Biochemist: The target is the OsmC family protein from Ligilactobacillus: MEDSFTKKLSEFDGFTNKKQVSVLYLVIIYSGGKIMSKYVVSSSLRNIGYQVGTQAGVHRFLIDEPVNLRGTDAGPNPVQYLLGAVNGCLAITAESVAKRQKLTLDKFDVRSVGNIARFEDGSSAVDHIKVTITFKADIEGQAKEDFLAETLKKCTVHKTLAPGVKFEFDFIQED

The starting nanobody, numbered sequentially along the chain, is: EVQLVESGGGVVQPGGSLRLSCVASRIIYGLILMAWYRQTPGNQRDWLATISNSGSTSYADSVKGRFTVSRDNAKNTVYLQMNSLRPEDTALYYCRDRVNDYWGQGTLVTVSS

In silico complex, binder last:
Amino acid sequence: MEDSFTKKLSEFDGFTNKKQVSVLYLVIIYSGGKIMSKYVVSSSLRNIGYQVGTQAGVHRFLIDEPVNLRGTDAGPNPVQYLLGAVNGCLAITAESVAKRQKLTLDKFDVRSVGNIARFEDGSSAVDHIKVTITFKADIEGQAKEDFLAETLKKCTVHKTLAPGVKFEFDFIQED
Amino acid sequence: EVQLVESGGGVVQPGGSLRLSCVASRIIYGLILMAWYRQTPGNQRDWLATISNSGSTSYADSVKGRFTVSRDNAKNTVYLQMNSLRPEDTALYYCRDRVNDYWGQGTLVTVSS
């Protein structure tokens, strides 16, 4: 369910068939040269501690808290899902960029550490995410620099969070 | 709207050294990947070096061993130390924020006797 898929559907003849997108409620709204897409996620608090049942399309998963925070430890907590979204977006974007640049990406592992800042009003936020990317590909020099820069530039989740969260990136290339 | 301002260019004799600075202001995100480029008249900008905000560096073959990129995150500043300068290094030097696609205005380096 990628933006390029949505774009090709808009080129498909008369696009009266655009409502036949298979699984997602994708609405193509042309506004100022942008193609708009929409994702829906629903969550419900369960009657078991802090367990939250969540559904995204046909996918179901559980959000919880650890026992020391009075949860049941039956799933990752919200901050861990946020970091997972960062990692997943980076990895998926890297594969997409590699394909466009005709590179074979043999390994792309992402590890994120998020720091929680606590404020005087009792609120908190993830204010810093340190990301370590370990990758294996037969690239060096300008090609490597372009691949890494494009990956960071095109990662939707990173771009979304960057105005409010400080990111630090460490890149480790394996032979 | 990040602003990047290069400085430290000037005229130097072959074999000499210069240190360029690139100061960033109005930073919205972080200066995650910063790079130096140079451009001679009639040519495209050539990549020289890149530095991440963790300090990871890479260099073009043409400048390896002669140029060193570094940064001071507290000052939002990236440096290019250029040693053993040659007439071929004469160019307009730019810094670039690779993630956000911002360029500085450039600083001129002239290597001549």
């Amino acid at each position: 369910m990628e933006d390029s898929f949505t774009k090709k559907l808009s080129e498909f003849d008369g696009f009266t068939n655009k409502k036949q997108v298979s699984v997602l409620y994708l609405v193509i709204i042309y506004s100022g040269g942008k193609i708009m897409s929409k994702y829906v996620v629903s969550s419900s608090l369960r009657n078991i501690g802090y367990q939250v049942g969540t559904q995204a399309g046909v996918h179901r998963f559980l959000i919880d808290e650890p026992v020391n925070l009075r949860g049941t430890d039956a799933g990752p907590n919200p901050v861990q899902y946020l970091l997972g979204a960062v990692n997943g977006c980076l990895a998926i974007t890297a594969e997409s960029v590699a394909k466009r640049q005709k590179l074979t990406l043999d390994k792309f592992d992402v590890r994120s550490v998020g720091n929680i800042a606590r404020f005087e009003d009792g609120s908190s936020a993830v204010d810093h995410i340190k990301v370590t990317i370990t990758f294996k590909a037969d690239i060096e020099g300008q090609a490597k620099e372009d691949f890494l820069a494009e990956t960071l530039k095109k990662c939707t989740v990173h771009k979304t969070l960057a105005p409010g969260v400080k990111f630090e990136f460490d890149f480790i290339q394996e032979d | 709207e990040v602003q990047l301002v290069e400085s430290g260019g000037g005229v130097v004799q072959p074999g000499g050294s210069l240190r360029l600075s690139c100061v960033a202001s109005r930073i919205i995100y972080g200066l995650i990947l910063m790079a130096w480029y140079r451009q001679t008249p009639g040519n495209q900008r050539d990549w020289l070096a890149t530095i991440s905000n963790s300090g990871s560096t890479s260099y073009a073959d043409s400048v390896k061993g002669r140029f060193t990129v570094s940064r001071d995150n507290a000052k939002n500043t990236v440096y290019l130390q250029m040693n053993s300068l040659r007439p071929e290094d004469t160019a307009l030097y730019y810094c670039r924020d690779r993630v956000n696609d911002y360029w500085g205005q450039g600083t001129l380096v002239t290597v001549s006797s």

Structural biologist: All the structures and binding effects we discuss are computed, not measured.

Biochemist: What does L33->Y do in the nanobody's CDR1?

Structural biologist: It ranks lower than the starting design. The leucine rests against L148, A149 and L152 on a target helix, and with tyrosine the calculation cannot place the binder reliably. A bulky, polar-tipped ring probably fits that hydrophobic patch poorly, so leucine stays.

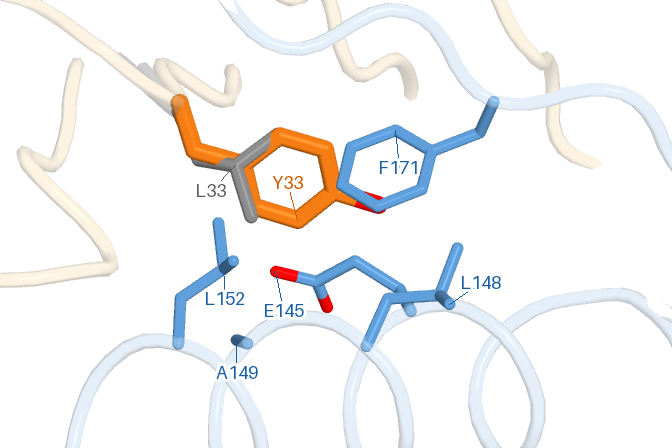
L33->Y near target L148, A149 and L152, with the old side chain gray, the new one orange and target residues blue. Here and below, any dashes link polar atoms that lie close in one sampled model; the text counts only contacts that most of the models share.

Biochemist: And I32->M/R98->K?

Structural biologist: The calculation disfavors the pair. I32 in CDR1 touches the target's F169, while R98 in CDR3 forms a salt bridge with its D146 and lies against A149. The mutations preserve hydrophobicity and charge respectively, yet no dependable complex emerges. I cannot say which is responsible, and neither is kept.

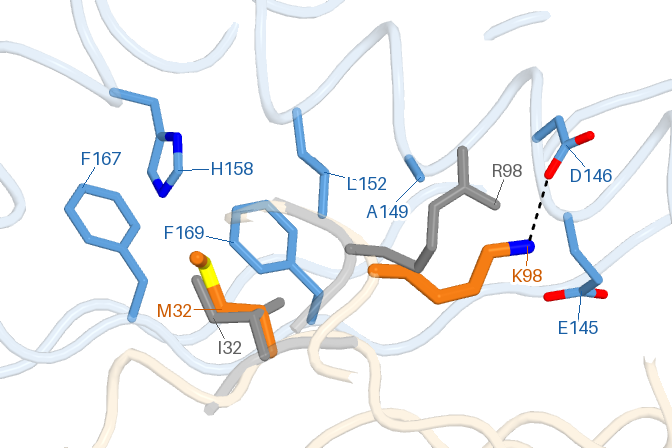
I32->M/R98->K with target D146, A149 and F169.

Biochemist: How does R98->I fare?

Structural biologist: It ranks higher and becomes the baseline. Isoleucine keeps the contact with target A149 but gives up the salt bridge to D146, and binder D101 loses its bridge to target K153. In exchange, binder I32 reaches target L152, and binder V99 settles against A149 and K153. A shorter side chain may let the loops sit closer to the helix, outweighing the lost charge pairs.

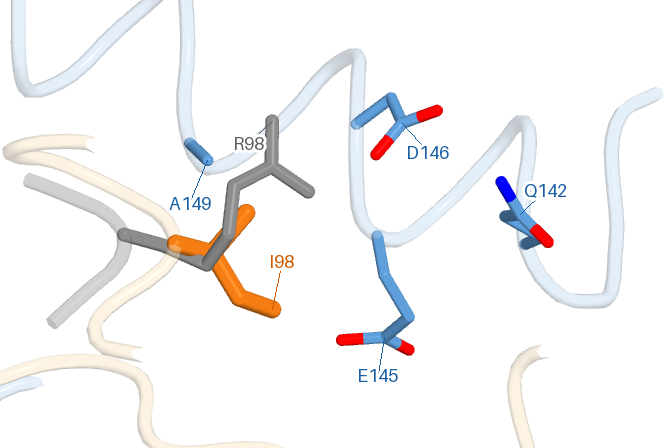
R98->I beside target E145, D146 and A149.

Biochemist: What about I32->L/S54->G?

Structural biologist: This candidate is predicted to be advantageous, and both mutations carry forward. Leucine touches the same target residues as isoleucine, L152 and F169. In CDR2, S54 hydrogen-bonds to the backbone of F169 and leans on D170, both on a target strand. Glycine bonds to F169 backbone to backbone, and binder S52, G55 and S56 gain hydrogen bonds to D170. Its flexibility may help the loop follow the strand, though this comparison cannot divide the credit.

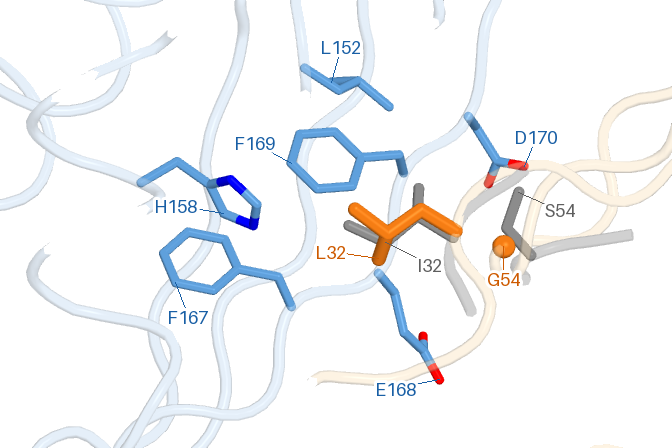
I32->L/S54->G with target L152, F169 and D170.

Biochemist: What happens with A35->G/I98->S?

Structural biologist: It ranks much higher, giving a new baseline. A35 in CDR1 has no steady contact, and glycine there only grazes the target's E145. Position 98 trades its contact with target A149 for a hydrogen bond to E145. Binder Y37, in the framework, also gains a hydrogen bond to E145, and L33 moves against that glutamate. Some contacts go, including binder L33 with target L152 and binder S58 with target K144. The smaller residues may make room to surround E145 with hydrogen-bond donors, but neither mutation is assessed alone.

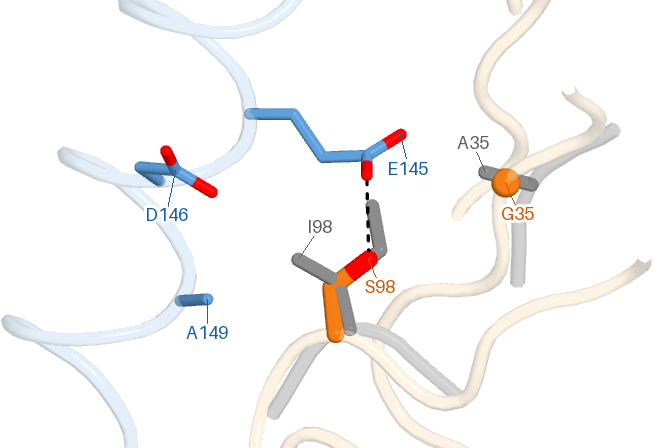
A35->G/I98->S near target E145, D146 and A149.

Biochemist: How about L32->S/L33->K?

Structural biologist: That is predicted to be very damaging, so both leucines stay. L32 lies against the target's L152 and F169, and L33 against its E145, L148, A149 and F171. With serine and lysine, the binder's position becomes uncertain. Lysine might seem a partner for E145, but the surface is mostly hydrophobic, and presumably suits this polar pair poorly.

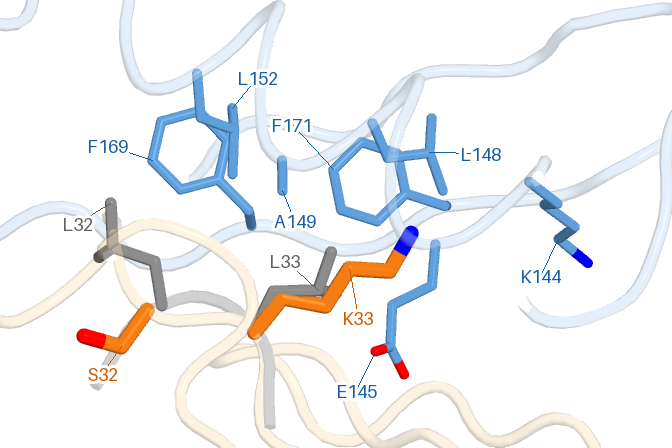
L32->S/L33->K laid onto the earlier design's pose, with target L148, L152, F169 and F171.

Biochemist: And R96->H, in CDR3?

Structural biologist: It ranks far lower and is dropped. In the baseline, R96 forms salt bridges with the target's E145 and D146. Histidine holds no steady contact, and binder L33 also loses touch with E145. Being shorter and mostly uncharged, histidine probably cannot serve this acidic pair.

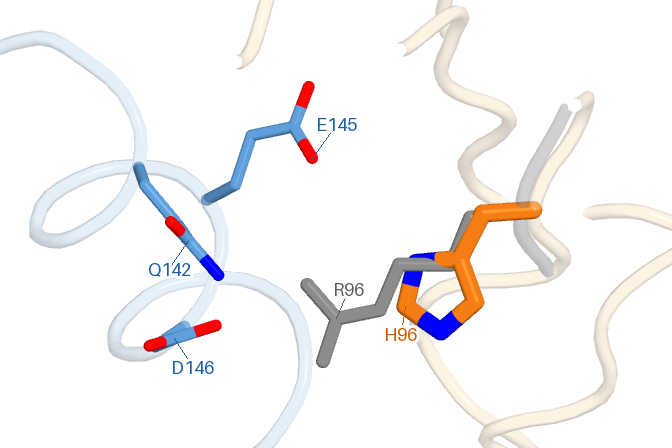
R96->H facing target E145 and D146.

Biochemist: Where does N53->H/G55->I land?

Structural biologist: Far below the baseline, which stands. N53 in CDR2 hydrogen-bonds to the target backbone at F167 and F169 and touches E168. Histidine retains only the E168 contact, while isoleucine keeps position 55's backbone bond to target D170. Losing the asparagine's bonds is a plausible cause, although isoleucine could also strain the loop.

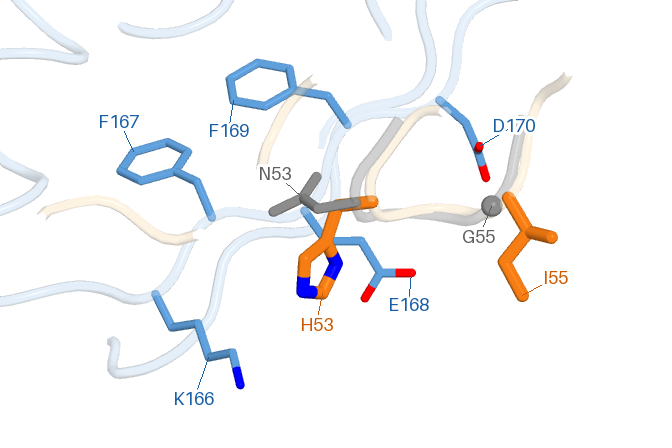
N53->H/G55->I along target F167, E168, F169 and D170.

Biochemist: What about N53->H/S98->G?

Structural biologist: The calculation strongly disfavors it, and neither mutation is kept. No trustworthy arrangement is found. The candidate removes both the amide that bonds to the target strand and the hydroxyl that bonds to target E145. Both candidates with H53 fare badly, which casts suspicion on it, but each carries another mutation.

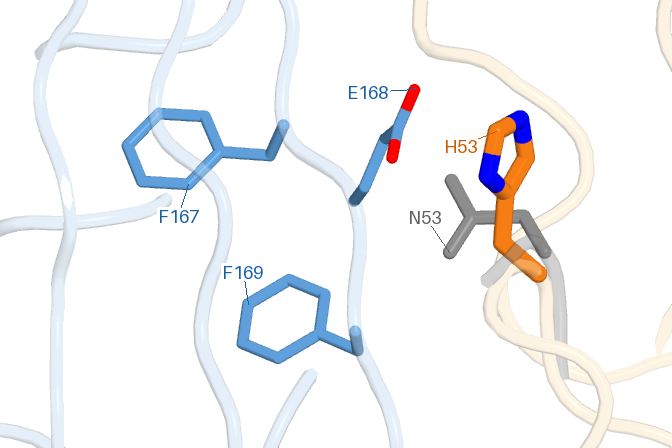
N53->H beside target F167, E168 and F169.

Biochemist: How does L33->F/S56->D compare?

Structural biologist: It ranks much lower, leaving the baseline unchanged. The binder again has no reliable placement. S56 in CDR2 hydrogen-bonds to the target's D170 and the backbone of F171, so aspartate would bring a negative charge next to another. Phenylalanine may crowd leucine's place among target L148, A149 and F171, as tyrosine may have. Either could explain the result.

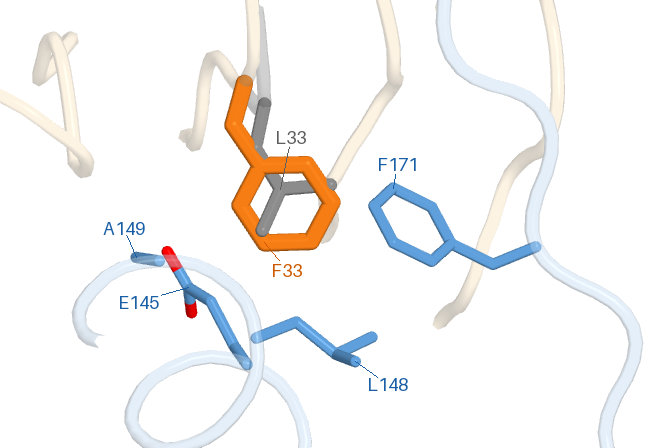
L33->F among target E145, L148, A149 and F171.

Biochemist: And R96->A?

Structural biologist: It is predicted to be highly damaging, so arginine stays. The salt bridges to target E145 and D146 vanish. Binder L33 shifts from E145 to L152, and binder Y37 no longer rests against target Q142 and E145. Taken with the histidine result, this suggests that arginine's reach and charge help hold the neighboring contacts in place.

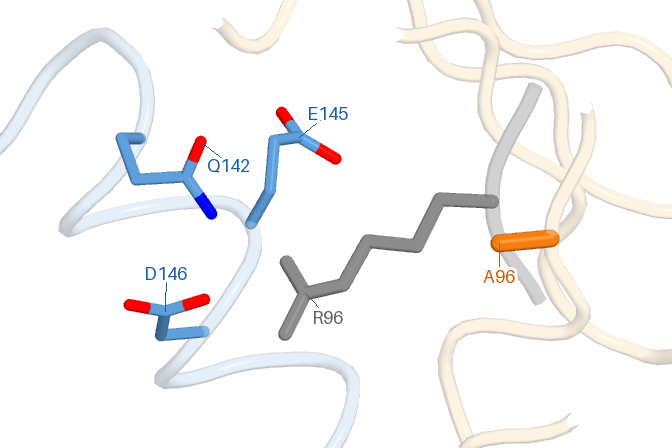
R96->A near target Q142, E145 and D146.

Biochemist: What does the reversion L32->I do?

Structural biologist: It ranks lower, and leucine is retained. Both side chains touch the target's L152 and F169, so the contacts do not explain the difference. The comparison does show that leucine is favored here independently of any change at 54.

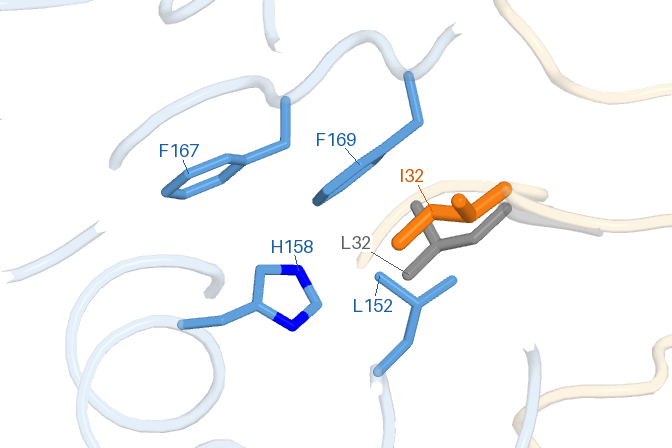
L32->I with target L152 and F169.

Biochemist: And the reversion G54->S?

Structural biologist: The calculation disfavors it, so glycine stays. Serine bonds to the target backbone at F169 and D170, but binder S52, G55 and S56 lose hydrogen bonds to D170. That mirrors the earlier gain, and suggests that glycine helps by letting its neighbors line up with the strand.

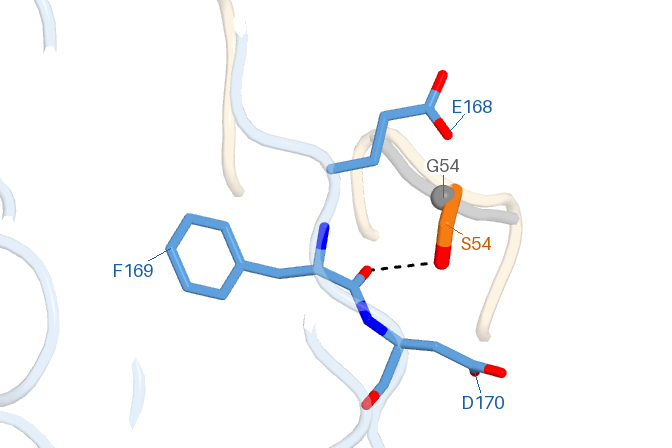
G54->S against target E168, F169 and D170.

Biochemist: What about L32->R?

Structural biologist: It ranks lower and is set aside. Arginine keeps the contact with target F169 and gains a hydrogen bond to H158, but loses L152. The new polar bond apparently does not make up for leucine's hydrophobic fit between helix and strand.

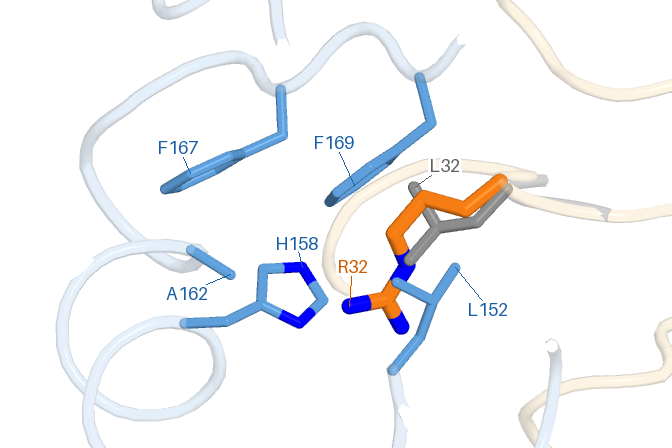
L32->R among target L152, H158 and F169.

Biochemist: How does M34->K/S98->R do?

Structural biologist: The pair is strongly disfavored and is not adopted. M34 in CDR1 only brushes the target's E145, and lysine makes no steady contact. Arginine at 98 restores the salt bridge to target D146 but lacks serine's hydrogen bond to E145. Binder L33 slips off target E145 and F171 toward L152, and binder Y37 loses target Q142. Arginine may be too bulky, consistent with its earlier replacement ranking higher. However, position 34 usually points into a nanobody's core, where lysine could also do harm.

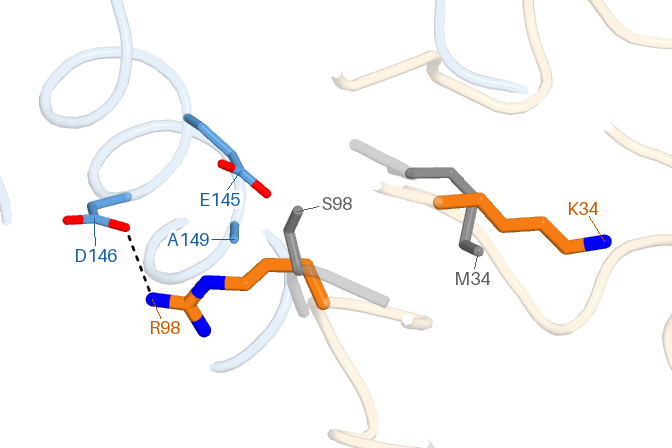
M34->K/S98->R near target E145, D146 and A149.

Biochemist: Which design ranks highest overall?

Structural biologist: The one carrying I32->L/A35->G/S54->G/R98->S, which ranks far above the start and has a confidently predicted interface: EVQLVESGGGVVQPGGSLRLSCVASRIIYGLLLMGWYRQTPGNQRDWLATISNGGSTSYADSVKGRFTVSRDNAKNTVYLQMNSLRPEDTALYYCRDSVNDYWGQGTLVTVSS

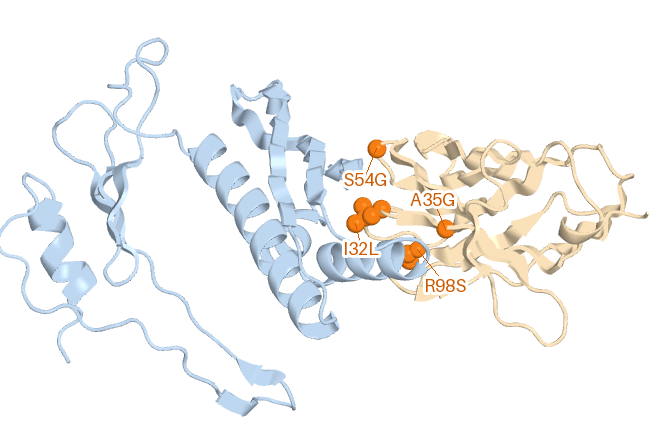
The whole final complex, with the target pale blue, the binder pale orange and side chains that differ from the start as orange spheres.

Biochemist: So what does this target want from a binder?

Structural biologist: At its acidic E145 and D146, the predictions favor binder R96 for salt bridges, with Y37, W47, T50 and S98 hydrogen-bonding to E145. The small G35 and S98 are favored as a pair.

On its hydrophobic surface, around L148, A149, L152, F169 and F171, they favor leucines at binder positions 32 and 33. Binder V99 also rests on that helix, and Y29 against target A162 and P163, though neither is varied.

Along the target strand from F167 to F171, they favor a CDR2 rich in hydrogen bonds, with S52, N53, G55 and S56 around a flexible G54.

The predictions argue against replacing R96 with histidine or alanine, or putting tyrosine at 33, isoleucine or arginine at 32, or serine at 54. Arginine at 98 also ranks lower despite its salt bridge. Histidine at 53, aspartate at 56, and lysine or phenylalanine at 33 deserve caution, though they appear only alongside other mutations.